Student: The target is a bacterial plasmid stabilization protein: MRYEIILAPEAVEDLRRLRANVRASVRDAIERHLRHEPARESKSRIKHLRGLRRPQYRLRVDEIRVYYDVSEETVEVLAIIPKSDSDAWLRETGEPAS

The starting nanobody, numbered sequentially along the chain, is: EVQLVESGGGLVQTGGSLRLSCTASGSLSDMARMGWYRQVPGTQYELVAGITSTGKTKYEDSVKGRFTISRDNAKNTLYLQMNSLKPEDTGMYYCAGKNQWTLEISWGQGTQVTVSS

Tutor: Every structure and binding outcome here is a computed prediction rather than a measurement.

Student: Can Gln100→Met/Trp101→Ser, in the binder's CDR3, be regarded as beneficial?

Tutor: No, it is predicted to be detrimental, and no reliable pose emerges. Gln100 hydrogen-bonds to the target's Glu31 and Arg35, while Trp101 lies against its Leu7, Leu15, Arg27, Ile30 and Glu31. Serine cannot fill the space of that broad ring, a likely cost, though the edits are not separated.

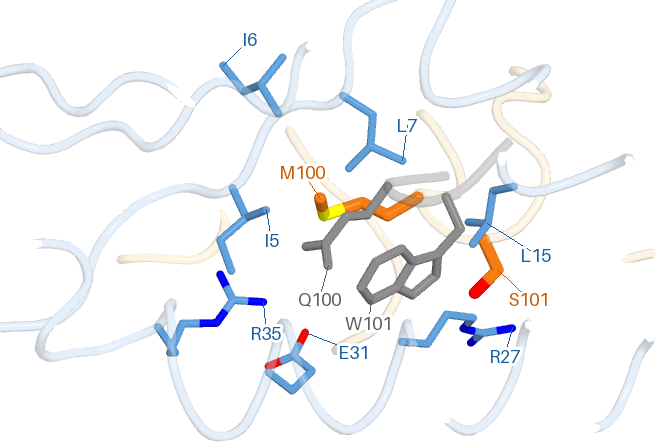
Trp101→Ser/Gln100→Met laid onto the earlier pose near target Leu7, Leu15, Glu31 and Arg35, with old side chains gray, new ones orange and target residues blue. Each close-up shows one of several predicted models, with close polar atoms joined by dashes; the discussion ignores those that don't recur across predictions.

Student: Gain, loss or no change from Lys56→Arg/Leu103→Ile?

Tutor: A predicted loss. Lys56 in CDR2 forms a salt bridge with the target's Glu73, and Leu103 in CDR3 touches its Val12. Both edits are conservative, yet the variant has no dependable pose, and the contacts do not say why.

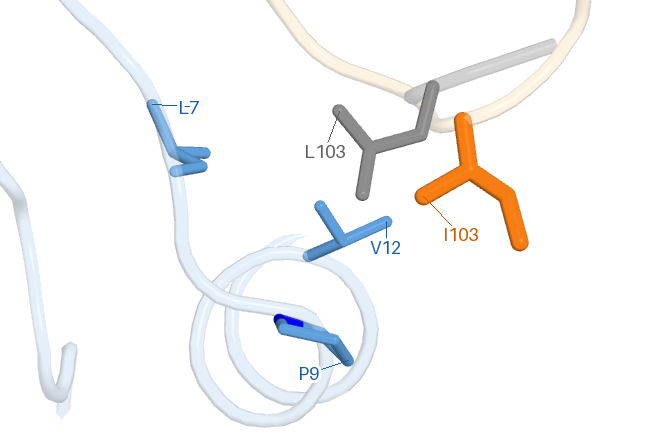
Leu103→Ile beside target Leu7, Pro9 and Val12.

Student: Would Gln100→Leu/Leu103→Asn bind better or worse than the running best?

Tutor: Better, by prediction, so both edits carry forward. Position 100 trades its hydrogen bonds for nonpolar contact with Ile5 on a target strand. Asn103 still touches the target's Val12 and adds a hydrogen bond to the backbone of Leu7. Either or both may help secure CDR3 along that strand.

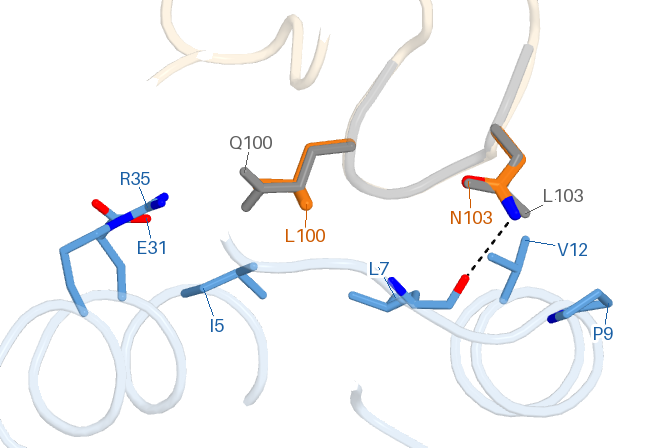
Gln100→Leu/Leu103→Asn with target Ile5, Leu7, Val12, Glu31 and Arg35.

Student: How would Thr52→Gln/Thr102→Ile change the interaction?

Tutor: It is expected to weaken it greatly. Thr52 in CDR2 rests against the target's Glu4, and Thr102 in CDR3 only grazes Val12. Both replacements are larger and might crowd the interface, but without a trustworthy pose that is a guess.

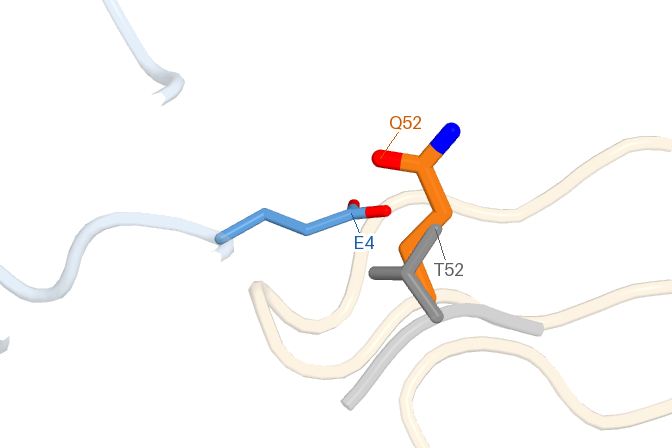
Thr52→Gln next to target Glu4.

Student: Is Thr102→Trp/Asn103→Trp beneficial?

Tutor: No, it is predicted to be strongly detrimental, with no settled pose. Two bulky rings arrive near the target's Val12, where there may be little room, and the asparagine that bonds to the backbone of Leu7 is gone.

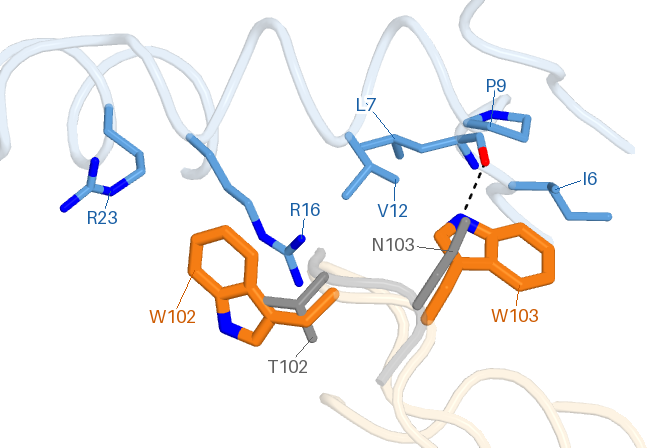
Asn103→Trp/Thr102→Trp near target Leu7, Pro9, Val12 and Arg16.

Student: Gain, loss or no change from Thr54→Val/Leu100→Met?

Tutor: A predicted gain, and the pair joins the running best. In CDR2, Val54 meets the target's Arg2, Tyr3 and Glu4 just as threonine does, and Met100 takes over the contact with Ile5. Swapping a hydroxyl for a methyl may make position 54 easier to bury, but unchanged partners leave the gain unexplained.

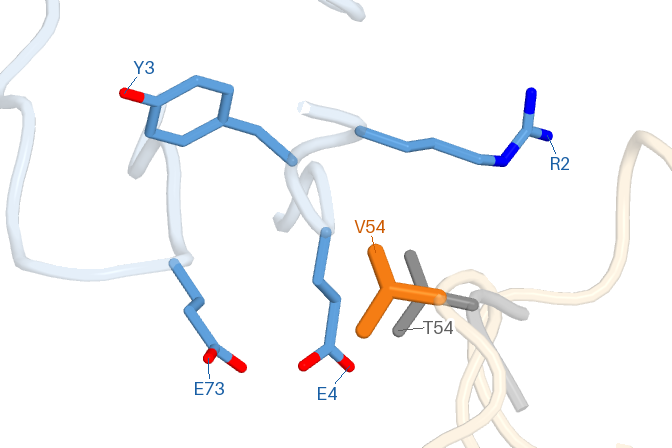
Thr54→Val with target Arg2, Tyr3, Glu4 and Glu73.

Student: Would Ala32→Phe/Thr102→Val bind better or worse?

Tutor: Worse, in the model. Ala32 in CDR1 just brushes the target's Glu4 and Ile5, whereas phenylalanine presses against Glu4 and Ile6. Val102 stays at the fringe of Val12. Added contact is evidently no guarantee, and the cause of the decline is unclear.

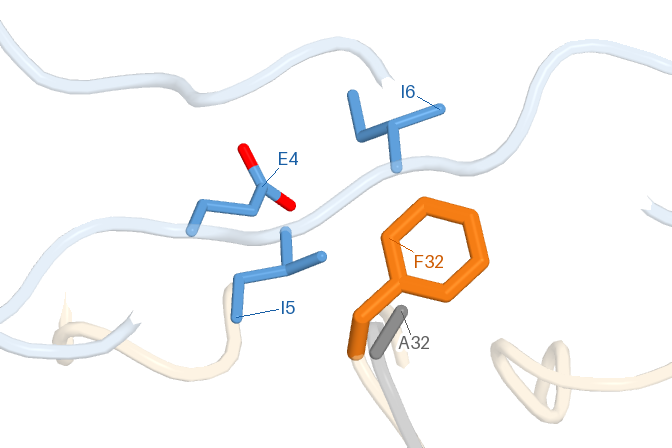
Ala32→Phe beside target Glu4, Ile5 and Ile6.

Student: How would Ser53→Asp/Val54→Thr change the interaction?

Tutor: The prediction is that it likely wouldn't, so neither edit is kept. Ser53 in CDR2 only skims the target, while aspartate forms a salt bridge with Arg35 on a target helix. Thr54 keeps touching Arg2 and Glu4 but loses Tyr3. A benefit and a cost may be cancelling.

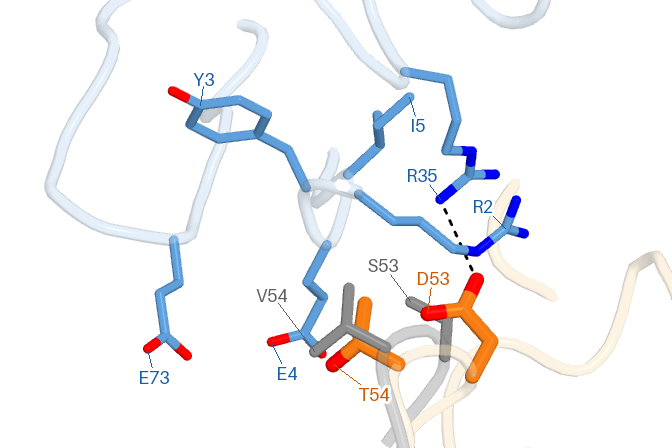
Val54→Thr/Ser53→Asp with target Arg2, Tyr3, Glu4 and Arg35.

Student: Can Ser29→Arg/Thr52→Tyr be regarded as beneficial?

Tutor: No, the modelled effect is detrimental. Position 29 in CDR1 goes from no stable contact to grazing the target's Asp28, and Tyr52 still meets Glu4. The binder's Ser53 gains a hydrogen bond to Glu4, but its Arg33 loses a salt bridge there. The larger ring may disturb the arrangement around that glutamate.

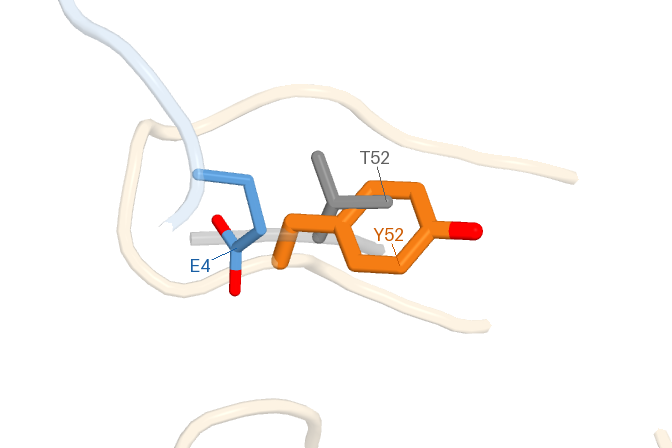
Thr52→Tyr next to target Glu4.

Student: Gain, loss or no change from Ala32→Ser/Met100→Arg/Ile105→Thr?

Tutor: A large predicted loss, leaving no credible pose. Ala32 touches the target only lightly, and Ile105 in CDR3 makes no lasting contact. Met100 sits on the target's nonpolar Ile5, so a charge there is the natural suspect, though three simultaneous edits prevent a verdict.

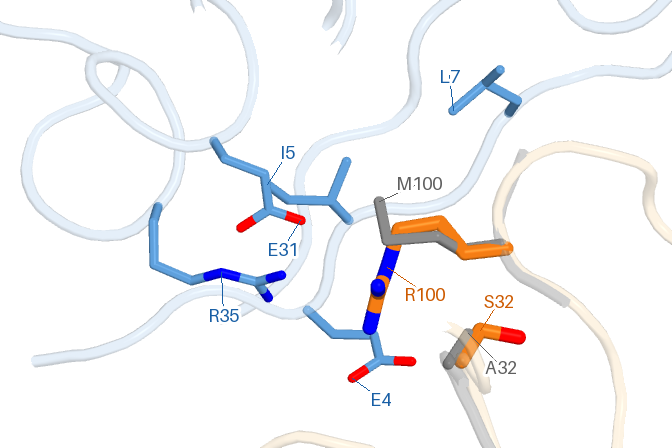
Met100→Arg/Ala32→Ser near target Glu4, Ile5, Glu31 and Arg35.

Student: Would Ser29→Gly/Val54→Asp bind better or worse than the running best?

Tutor: It is computed to bind worse. Position 29 has no consistent contact either way. Asp54 still touches the target's Arg2, but gives up packing against Tyr3 and Glu4 and brings negative charge close to Glu4 and Glu73, which probably repel it. Again the binder's Arg33 loses its bridge to Glu4 as Ser53 gains a hydrogen bond.

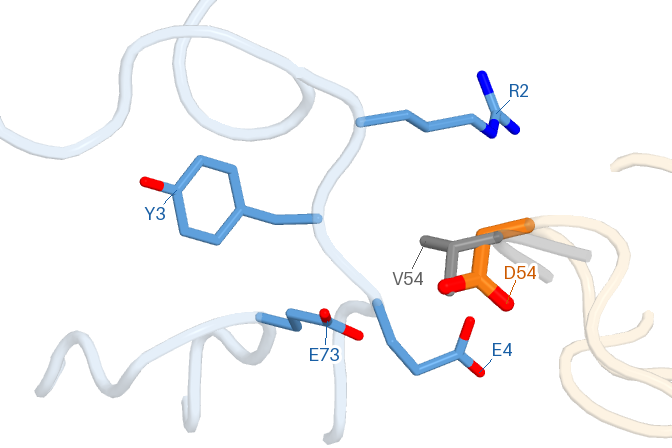
Val54→Asp among target Arg2, Tyr3, Glu4 and Glu73.

Student: How would Ser53→Asp/Lys56→Arg change the interaction?

Tutor: It is predicted to strengthen it, and both edits carry forward. Asp53 bridges to the target's Arg35 and makes a backbone hydrogen bond with Arg2. Lys56 has no steady partner in the running best, but arginine forms salt bridges with Glu4 and Glu73, lies against Glu73 and hydrogen-bonds to its backbone. Its broad charged tip seems suited to spanning two acids. Each edit appears earlier in a pair that brings no gain, so context matters.

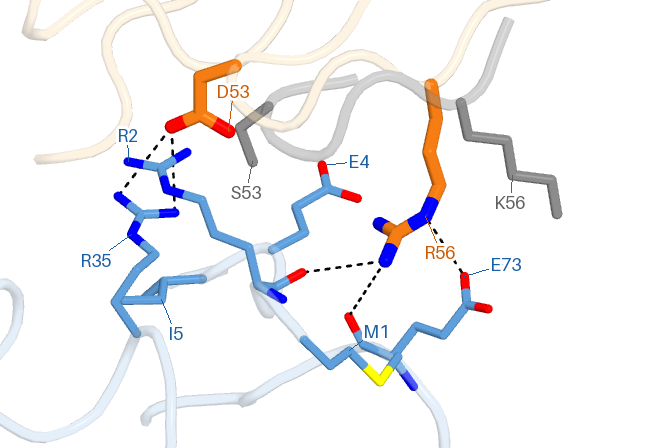
Lys56→Arg/Ser53→Asp with target Arg2, Glu4, Arg35 and Glu73.

Student: Is Ser29→Ala/Arg33→Lys/Met100→Leu beneficial?

Tutor: Yes, it is predicted to be beneficial, and all three enter the running best. Ala29 stays off the target, and Leu100 keeps the contact with Ile5. In CDR1, Lys33 gives up arginine's bridge to the target's Glu4. The binder's Arg56 also loses its backbone bond to Glu73, and Asp53 comes near the like-charged Glu31. These contacts do not account for the gain.

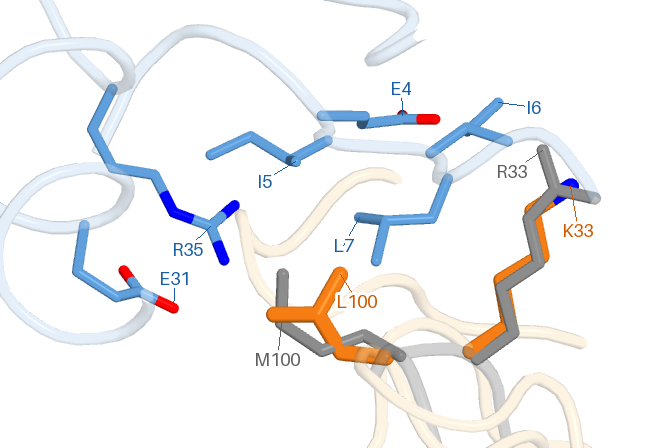
Met100→Leu/Arg33→Lys with target Glu4, Ile5 and Glu31.

Student: Gain, loss or no change from Leu100→Val/Asn103→Gly?

Tutor: A heavy loss, as modelled. The shorter Val100 hardly reaches the target's Ile5 and Leu7. Gly103 loses the hydrogen bond to the backbone of Leu7 and only brushes Val12. The binder's Trp101 also slips off Glu31. Although Asp53 escapes that same acid, CDR3 appears to loosen at several points together.

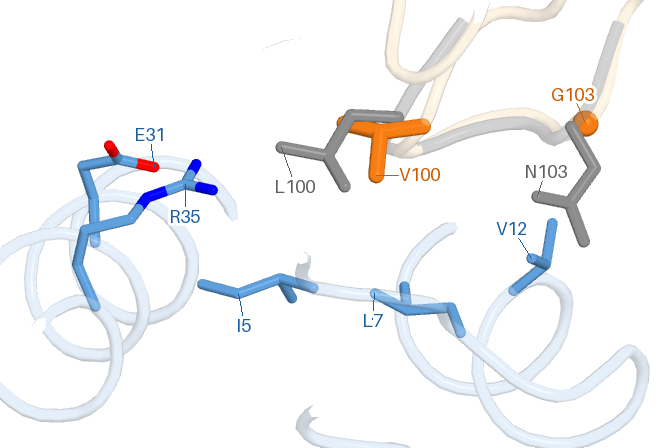
Leu100→Val/Asn103→Gly with target Ile5, Leu7 and Val12.

Student: Would Lys33→Arg/Thr102→Val bind better or worse?

Tutor: Worse, the prediction says. Arg33 regains its salt bridge to the target's Glu4 while Arg56 loses its own, suggesting that the arginines may compete. Asp53 moves away from Glu31 and recovers its backbone bond with Arg2. Val102 still scarcely meets Val12, but neighbouring Asn103 loses its bond to Leu7, so either edit could be responsible.

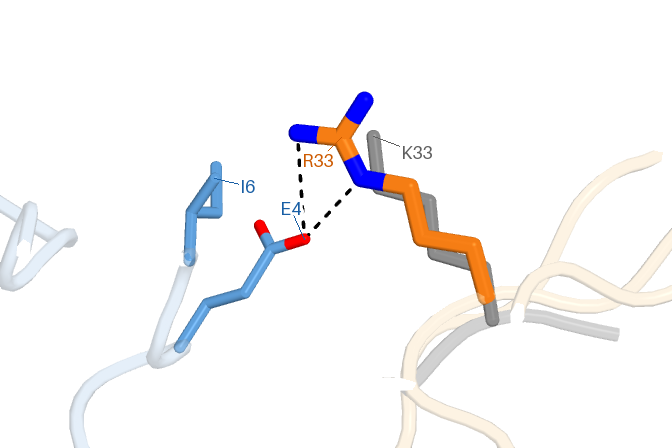
Lys33→Arg near target Glu4 and Ile6.

Student: How would Asp30→Leu/Thr52→Asn change the interaction?

Tutor: It is expected to weaken it. Asp30 in CDR1 pairs with the target's Arg27, and leucine offers nothing in place of that salt bridge. Asn52 still touches Glu4, but the binder's Asp53 now sits near that acid instead of Glu31. Arg56 regains its backbone bond to Glu73, apparently without making up the difference.

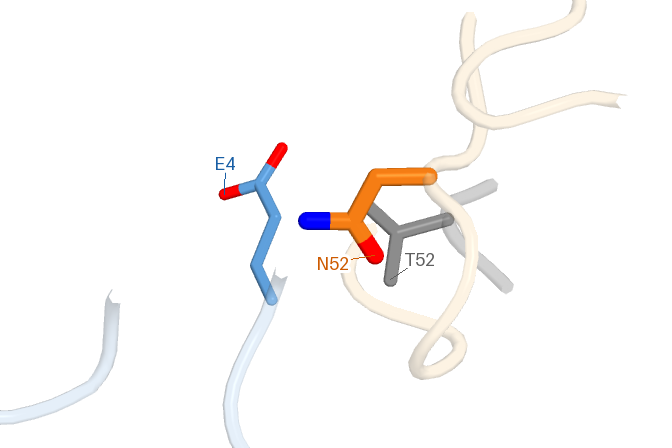
Thr52→Asn next to target Glu4.

Student: Can Val54→Lys/Thr102→Ser be regarded as beneficial?

Tutor: No, it is predicted to be highly detrimental, and no convincing pose remains. Val54 now packs against the target's Met1 and Glu4, while Thr102 just skirts Val12. Despite the nearby acids, a long charged lysine may fit poorly beside the target's Arg2, though the serine could also contribute.

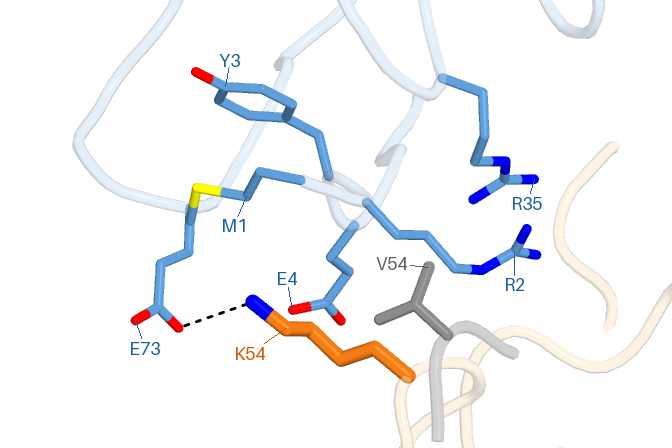
Val54→Lys among target Met1, Arg2, Glu4 and Glu73.

Student: Which design comes out best overall?

Tutor: The one carrying Ser29→Ala/Arg33→Lys/Ser53→Asp/Thr54→Val/Lys56→Arg/Gln100→Leu/Leu103→Asn. It has a confidently modelled interface and is predicted to bind far better than the start.

Its sequence is: EVQLVESGGGLVQTGGSLRLSCTASGSLADMAKMGWYRQVPGTQYELVAGITDVGRTKYEDSVKGRFTISRDNAKNTLYLQMNSLKPEDTGMYYCAGKNLWTNEISWGQGTQVTVSS

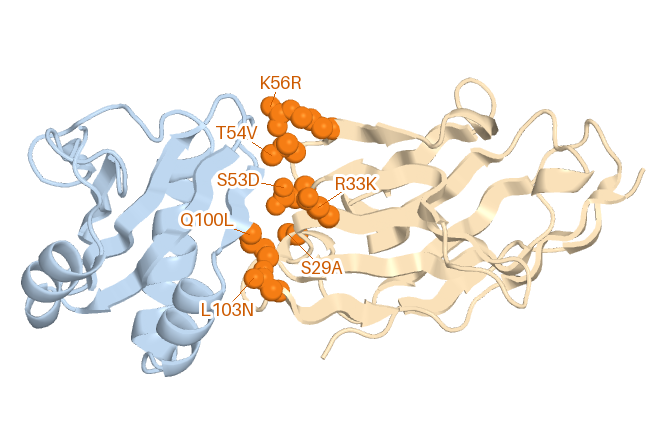
The whole final complex, with the target pale blue, the binder pale orange and side chains that differ from the start as orange spheres.

Student: What does this target want from a binder?

Tutor: In CDR3, the predictions favor a large aromatic at 101, where tryptophan spans the target's Leu7, Leu15, Arg27, Ile30 and Glu31. They favor leucine or methionine at 100 to reach Ile5, and asparagine at 103 to bond with the backbone of Leu7 while touching Val12.

In the other loops they favor matched charges: binder Asp30 with target Arg27, Asp53 with Arg35, and Arg56 with Glu4 and Glu73. Compact, uncharged side chains suit 52 and 54, with threonine and valine preferred respectively.

They argue against charge at 54 or 100, shrinking 100, 101 or 103, bulky rings at 32, 52, 102 or 103, and perhaps a second arginine competing for the target's Glu4. Every variant replacing Thr102 also fares worse, despite its faint contact. Since each round combines edits, these single-position preferences remain inferences.